Scientist: The surface this nanobody covers is a helix, the strand after it and a nearby loop on a stress-response A/B barrel domain-containing protein from Gammaproteobacteria.

The target sequence is: MIRHILLIAFKPDTKPARIDAVRTAFLAIPHQVSGVTAVEWGENDSPEGRDDGFTHTVLMTFADEAARQRYLPHPDHDALKAIFRPVLARIIVLDYTLQAGDAVTV

The starting nanobody is: QVQLQESGGGLVQAGGSLRLSCAASGYTFSTAMFGWYRQAPGKEREFVAAITDSGGTFYADSVKGRFTISRDNAKNTVYLQMNSLKPEDTAVYYCAASYARGTDVTDYWGQGTQVTVSS

This is the structural model for those sequences.
Amino acid sequence: MIRHILLIAFKPDTKPARIDAVRTAFLAIPHQVSGVTAVEWGENDSPEGRDDGFTHTVLMTFADEAARQRYLPHPDHDALKAIFRPVLARIIVLDYTLQAGDAVTV
Amino acid sequence: QVQLQESGGGLVQAGGSLRLSCAASGYTFSTAMFGWYRQAPGKEREFVAAITDSGGTFYADSVKGRFTISRDNAKNTVYLQMNSLKPEDTAVYYCAASYARGTDVTDYWGQGTQVTVSS
Repeated sequence: MIRHILLIAFKPDTKPARIDAVRTAFLAIPHQVSGVTAVEWGENDSPEGRDDGFTHTVLMTFADEAARQRYLPHPDHDALKAIFRPVLARIIVLDYTLQAGDAVTV
Repeated sequence: QVQLQESGGGLVQAGGSLRLSCAASGYTFSTAMFGWYRQAPGKEREFVAAITDSGGTFYADSVKGRFTISRDNAKNTVYLQMNSLKPEDTAVYYCAASYARGTDVTDYWGQGTQVTVSS
């Protein structure tokens, strides 16, 4: 299982409808790309003042490396980029492969 | 530093064709998203076409089926083939690039090239 994490800052004055289109396009990905098993969309509500101006996050889960390799060049990923890139000011992308023993649920 | 230089504009009769070129320099061409935009006098700049780093293409409804965007990564050049031109296609055409550099996404614009379609 691979986690794909995006921290997002939109351009100043980006219309809410454009942000909602980005959200909708991300949430559609699991229905469009085999092996993308989850997508979460979050608006940053951290009270700690340590977010460096990032306002939104996306957490995407790939079943395996093959799913990530299908996603990266996928036409629906391209369609998402066409909606996303024009309104994007800053992004951090961090991926990790979840290892046995690196998760605890209580 | 990224620089974009458009060429290939001019005067053409309705029904004619033009091919615009956008030469890019100063950064890794293959990872950028490119687009063509146009602005007619007294109007806002409008989207025409885009091409992603993976080669996906997207078009405004008004040009779909008549215009084709392409990229040549070996030549660092983006093209717009414009067929079946109409007087309403008259505008200054701008090449734009979206480059990611570290965490920042920066847009670069060319100077524009005039396309004039006479009836």

How do they meet?

Colleague: Every structure and outcome here comes from computation, with no binding measured. Numbering runs sequentially along each chain, without an antibody scheme. On the target helix, the binder's Met33 in CDR1 rests against Ala82 and Arg85. In CDR2, Thr52 hydrogen-bonds to target Asp78, Asp53 forms a salt bridge with Lys81, and Phe58 lies along the helix. In CDR3, Thr103 and Val105 pair their backbones with the target strand, while Asp104 and Asp107 form salt bridges with target Arg90 and Lys11.

Scientist: What happens if the binder's CDR2 takes serine 54 to aspartate and glycine 56 to asparagine?

Colleague: That mutant ranks far worse than the start. Both original residues graze target Asp78, and the mutant has no reliable placement. Another carboxylate might repel Asp78, or losing glycine might strain the loop.

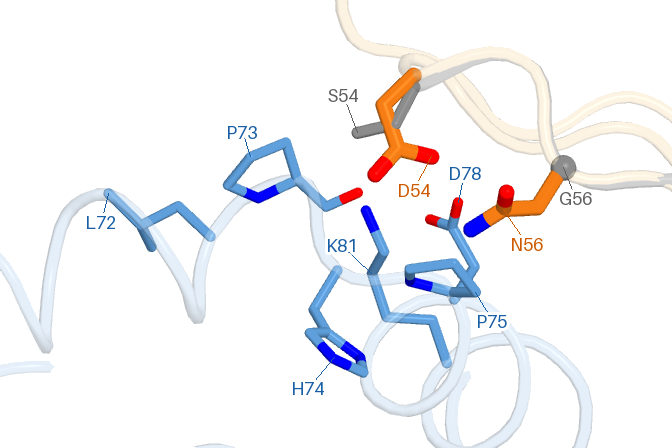
Serine 54 to aspartate and glycine 56 to asparagine are overlaid on the earlier pose near target Asp78 and Lys81, with old side chains gray, new ones orange and target residues blue. Here and below, any dashes link polar atoms that lie close in one sampled model; some don't hold up in repeat predictions, and the text doesn't count them.

Scientist: And serine 54 to tryptophan, with tyrosine 99 to serine in CDR3?

Colleague: It also ranks far worse. Ser54 lightly touches target Asp78 and Lys81, and Tyr99 brushes Arg85. An indole may crowd the helix, but with no dependable pose, the cause stays uncertain.

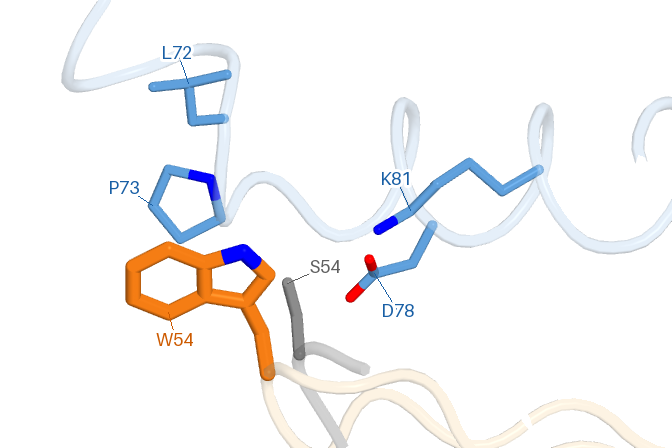
Serine 54 to tryptophan is shown near target Asp78 and Lys81.

Scientist: How about methionine 33 to aspartate and threonine 52 to arginine?

Colleague: Far worse again. Met33 and Thr52 both sit against the target helix, and the mutant cannot be placed with confidence. A long, positive arginine may fit poorly so near target Lys81 and Arg85, though neither mutation is isolated.

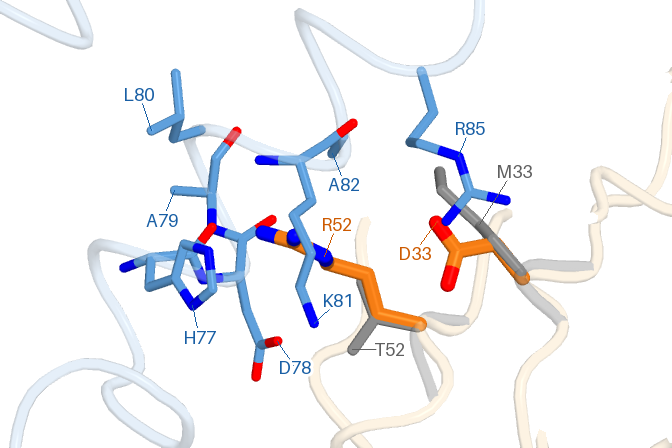
Methionine 33 to aspartate and threonine 52 to arginine are overlaid on the earlier pose near target Asp78, Lys81, Ala82 and Arg85.

Scientist: What about methionine 33 to aspartate with aspartate 104 to arginine?

Colleague: This ranks far better and becomes the incumbent, the design that further mutations build on. Asp33 trades methionine's packing for a salt bridge with target Arg85. Arg104 gives up the salt bridge to target Arg90 and lies against it despite their like charges, as arginines can.

The pose shifts too. Framework Glu44 gains a salt bridge to target Lys15, framework Phe47 meets Pro86, and Thr52 moves its packing from Asp78 to Lys81. The binder's Asp53 loses its bridge to Lys81, and Phe58 leaves Asp78. Charge pairing with Arg85 is a plausible reason for the gain, but the credit belongs to both mutations together.

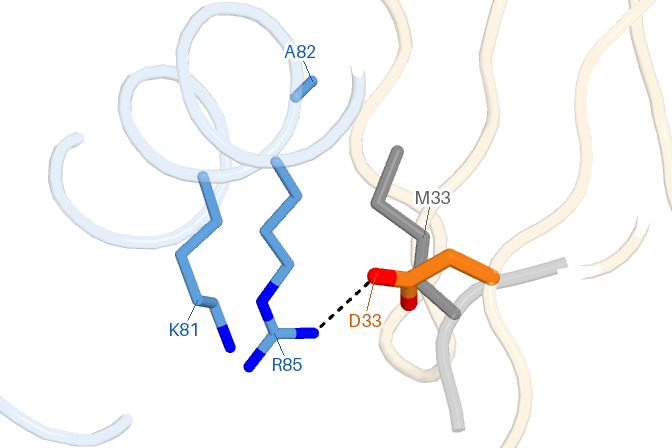
Methionine 33 to aspartate is shown beside target Lys81, Ala82 and Arg85.

Scientist: From there, what do aspartate 33 to tyrosine and threonine 103 to phenylalanine do?

Colleague: They rank far worse than the incumbent. There, Asp33 pairs with target Arg85 and Thr103 nestles against Ile91 and Ile92, whereas the mutant has no trustworthy pose. Tyrosine cannot supply the negative charge, which may be part of the cost.

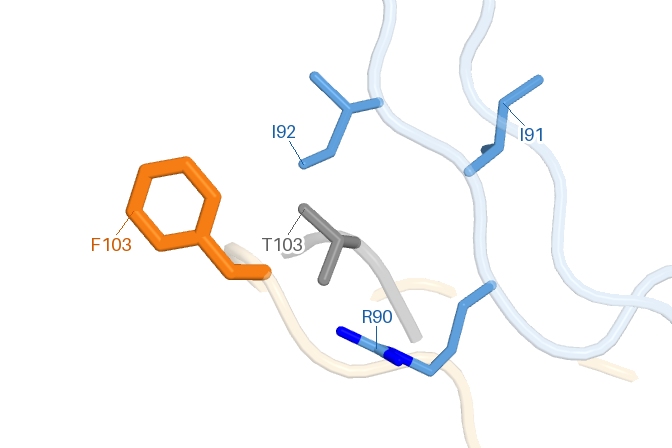
Threonine 103 to phenylalanine is overlaid on the earlier pose beside target Arg90, Ile91 and Ile92.

Scientist: Suppose CDR3 takes threonine 103 to asparagine and arginine 104 to leucine?

Colleague: The mutant ranks worse. Asn103 keeps the backbone hydrogen bond to target Ile91 and the contact with Ile92, but no longer packs against Ile91. Leu104 still leans on target Arg90. Threonine's methyl group may suit the isoleucines better than an amide does, though the leucine could also be responsible.

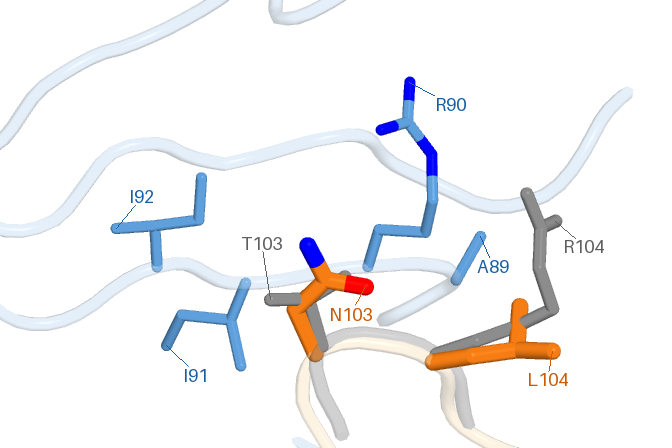
Threonine 103 to asparagine and arginine 104 to leucine are shown along target Ala89 through Ile92.

Scientist: And phenylalanine 58 to tyrosine with threonine 103 to valine?

Colleague: The ranking is about level, so the incumbent stays. Tyr58 covers target Ala82 and Ile83 just as phenylalanine does. Val103 keeps the backbone bond to Ile91 and rests against Arg90 and Ile92. Both substitutions roughly preserve shape, which probably explains the tolerance.

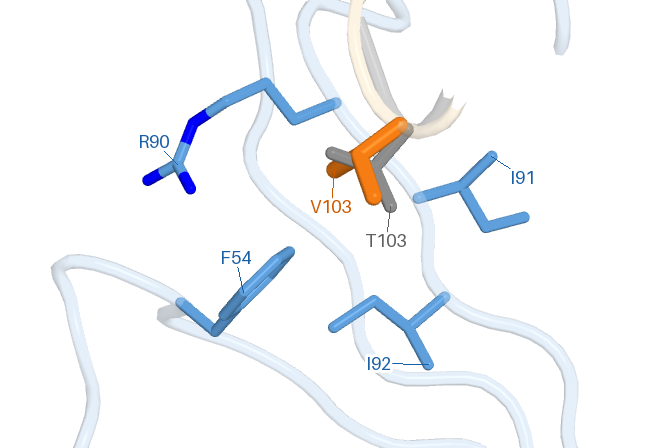
Threonine 103 to valine is shown with target Phe54, Arg90, Ile91 and Ile92.

Scientist: What does aspartate 33 to tryptophan do alone?

Colleague: It ranks far worse. The carboxylate that pairs with target Arg85 is gone, and no convincing complex emerges. This isolates position 33, although it cannot separate lost charge from added bulk.

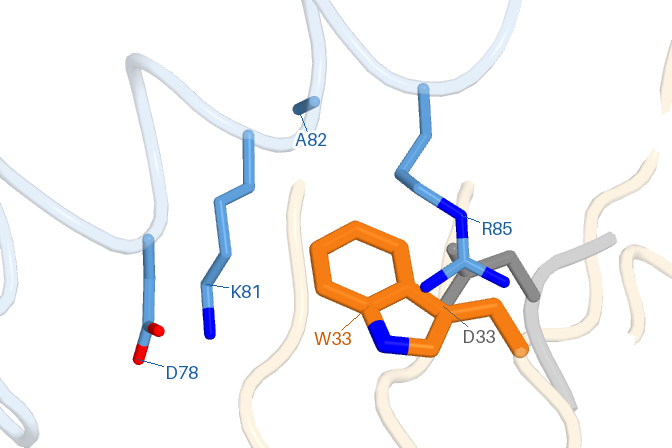
Aspartate 33 to tryptophan is shown near target Lys81, Ala82 and Arg85.

Scientist: In CDR2, how do aspartate 53 to tryptophan and glycine 56 to arginine fare?

Colleague: Far worse than the incumbent. In that design, Asp53 also forms a salt bridge with target Arg85, and Gly56 makes a backbone hydrogen bond to Asp78. The mutant's placement is unresolved, perhaps because it removes an acid and forces large side chains into a compact turn.

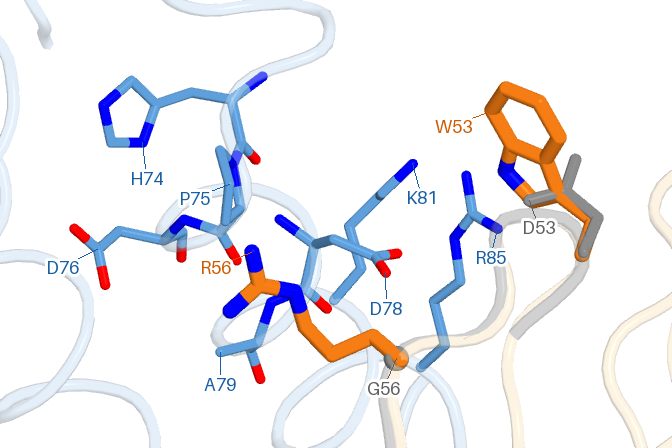
Aspartate 53 to tryptophan and glycine 56 to arginine are overlaid on the earlier pose near target Asp78, Lys81 and Arg85.

Scientist: What if aspartate 33 to tryptophan comes with glycine 55 to asparagine?

Colleague: That pair ranks far worse. Gly55 in CDR2 only skims target Asp78, while Asp33 holds Arg85, and the mutant lacks a credible pose. The tryptophan is damaging enough alone, so this says little about the asparagine.

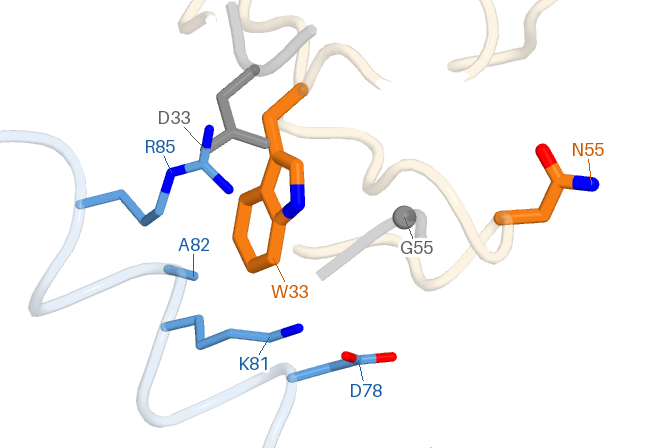
Aspartate 33 to tryptophan and glycine 55 to asparagine are shown near target Asp78 and Arg85.

Scientist: And aspartate 33 to histidine with aspartate 107 to glutamine?

Colleague: The result is a far worse ranking. Largely neutral residues replace the partners of target Arg85 and Lys11, and the prediction settles on no firm arrangement. Losing those salt bridges is a likely cause.

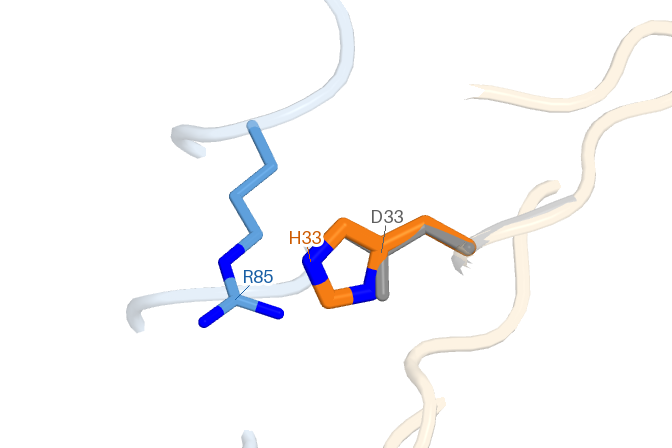
Aspartate 33 to histidine is overlaid on the earlier pose beside target Arg85.

Scientist: What about phenylalanine 58 to asparagine?

Colleague: It ranks better and is carried forward. Asn58 touches target Ala82 and Ile83, as the ring does, so the contacts don't explain the gain. A smaller, polar side chain may simply sit more comfortably there.

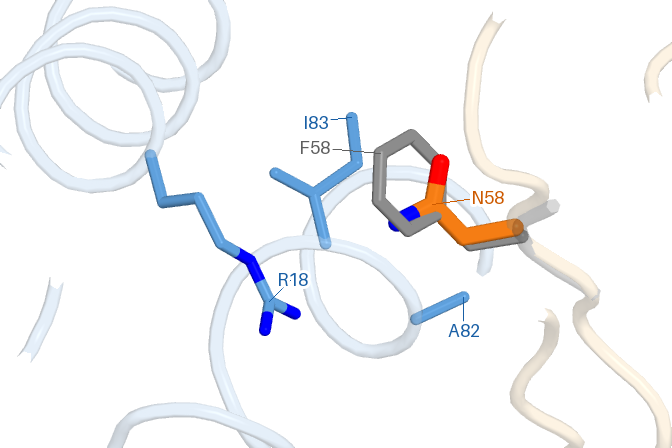
Phenylalanine 58 to asparagine is shown with target Arg18, Ala82 and Ile83.

Scientist: Then asparagine 58 to valine and threonine 103 to tyrosine?

Colleague: Against the new incumbent, this ranks far worse. Val58 keeps target Ala82 but loses Ile83. Tyr103 retains its backbone bond to Ile91, while its packing moves from Ile91 and Ile92 to the target's Phe54, Arg90 and Ile92. Elsewhere, the binder's Asp33 gains packing against Arg85, but Phe47 comes away from Pro86. The losses along the helix may outweigh the additions.

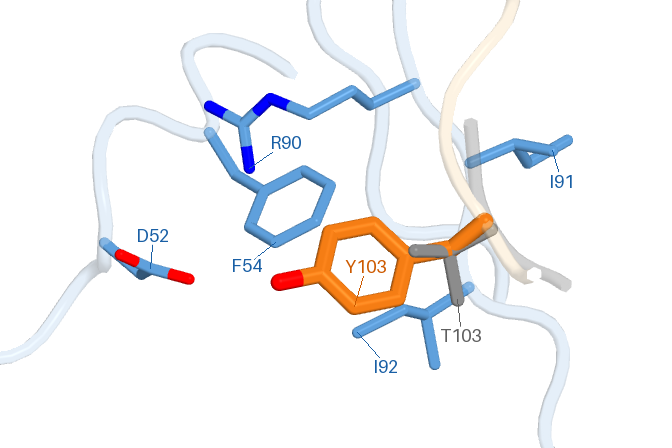
Threonine 103 to tyrosine is shown among target Phe54, Arg90, Ile91 and Ile92.

Scientist: How do aspartate 33 to methionine and arginine 104 to glutamate compare?

Colleague: They rank worse. Met33 lies against target Ala82 and Arg85 with no salt bridge. Glu104 contacts target Arg90, which the incumbent's arginine only brushes, but makes no salt bridge either. The binder's Asp53 also loses its bridge to Arg85, and Ser54 its hydrogen bond to Asp78, suggesting that Asp33 helps position CDR2.

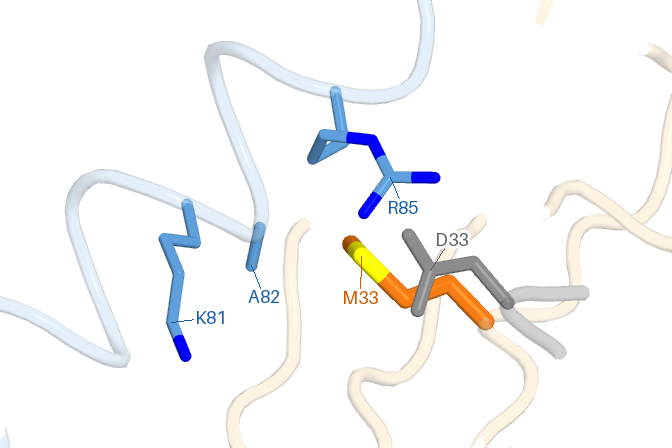
Aspartate 33 to methionine is shown beside target Lys81, Ala82 and Arg85.

Scientist: What comes of alanine 50 to leucine and serine 54 to threonine, both in CDR2?

Colleague: That mutant ranks far worse. Leu50 presses against target Ala82 and Pro86, which alanine hardly reaches, and Thr54 hydrogen-bonds to Lys81 as well as Asp78. Those local gains don't account for the drop. Framework Glu44 loses its salt bridge to target Lys15, so added bulk may disturb how the binder sits.

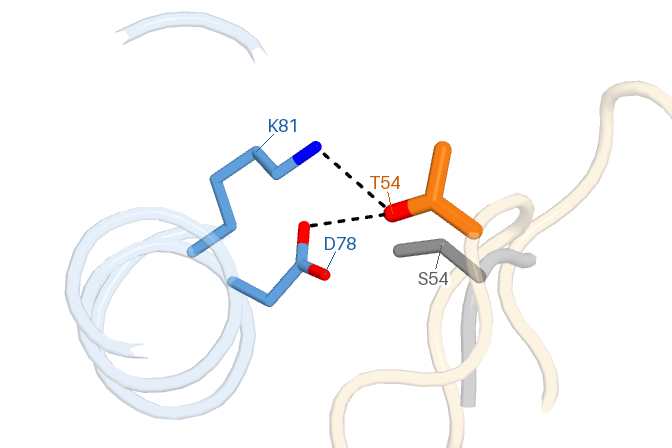
Serine 54 to threonine is shown with target Asp78 and Lys81.

Scientist: And threonine 28 to serine in CDR1, with alanine 100 to isoleucine in CDR3?

Colleague: Together they rank better, giving a new incumbent. Position 28 has no persistent target contact either way, and Ile100 just reaches target Arg85, where alanine makes no lasting contact. That is too little to explain the gain or credit either mutation.

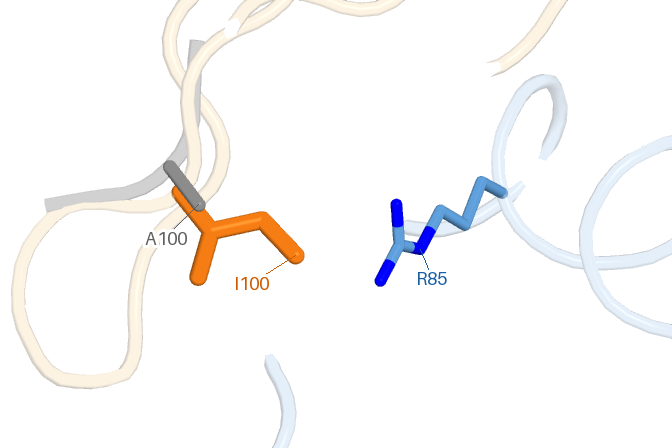
Alanine 100 to isoleucine is shown near target Arg85.

Scientist: What about asparagine 58 to aspartate with threonine 103 to tyrosine?

Colleague: This one ranks worse. Asp58 still meets target Ala82 and Ile83, and Tyr103 keeps the backbone bond to Ile91 and the contact with Ile92, so the contacts offer no explanation. A charge against nonpolar residues or a bulky ring beside the strand could each carry a cost.

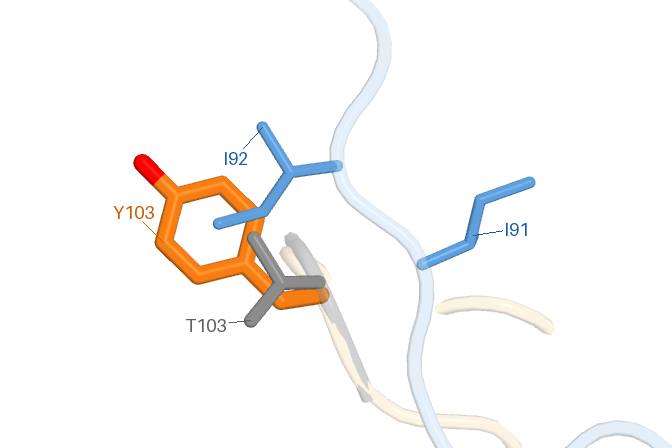
Threonine 103 to tyrosine is shown beside target Ile91 and Ile92.

Scientist: Which design comes out on top?

Colleague: The one combining methionine 33 to aspartate, aspartate 104 to arginine, phenylalanine 58 to asparagine, threonine 28 to serine and alanine 100 to isoleucine. It ranks far better than the start, and its interface is predicted with confidence.

Its sequence is: QVQLQESGGGLVQAGGSLRLSCAASGYSFSTADFGWYRQAPGKEREFVAAITDSGGTNYADSVKGRFTISRDNAKNTVYLQMNSLKPEDTAVYYCAASYIRGTRVTDYWGQGTQVTVSS

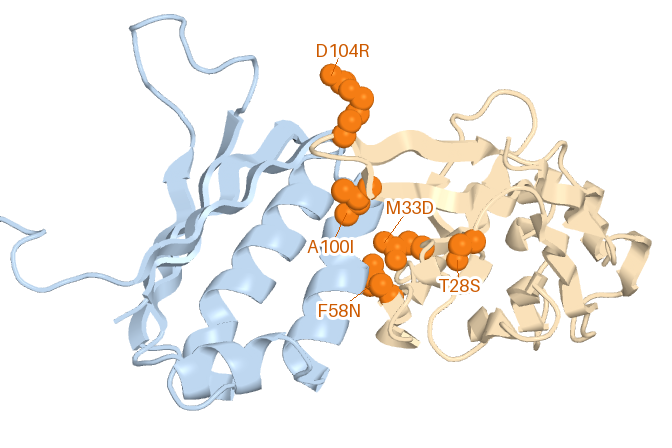
The final complex shows the target in pale blue and the binder in pale orange, with side chains that differ from the start as orange spheres.

Scientist: So what does this target want from a binder?

Colleague: The predictions favor acids facing several of its basic residues: the binder's Asp33 and Asp53 at target Arg85, Asp107 at Lys11 and Glu44 at Lys15. Every mutant that replaces Asp33 ranks worse. Charge matching has limits, though, since the best design sets Arg104 against target Arg90.

Along the helix, they favor a compact CDR2, with Thr52 against target Lys81 and Ala82, Ser54 hydrogen-bonding to Asp78 and Lys81, and a small, neutral amide at 58. Framework Phe47 adds an aromatic contact with target Arg18 and Pro86. Along the strand, they favor backbone pairing from binder positions 103 and 105 to target Ile91 and Ala89, with small branched side chains: threonine or valine at 103, and the unchanged valine at 105.

They disfavor tryptophan at binder position 33 most directly. Extra bulk in CDR2 and aromatic rings at 103 also look best avoided, although that evidence comes from paired mutations.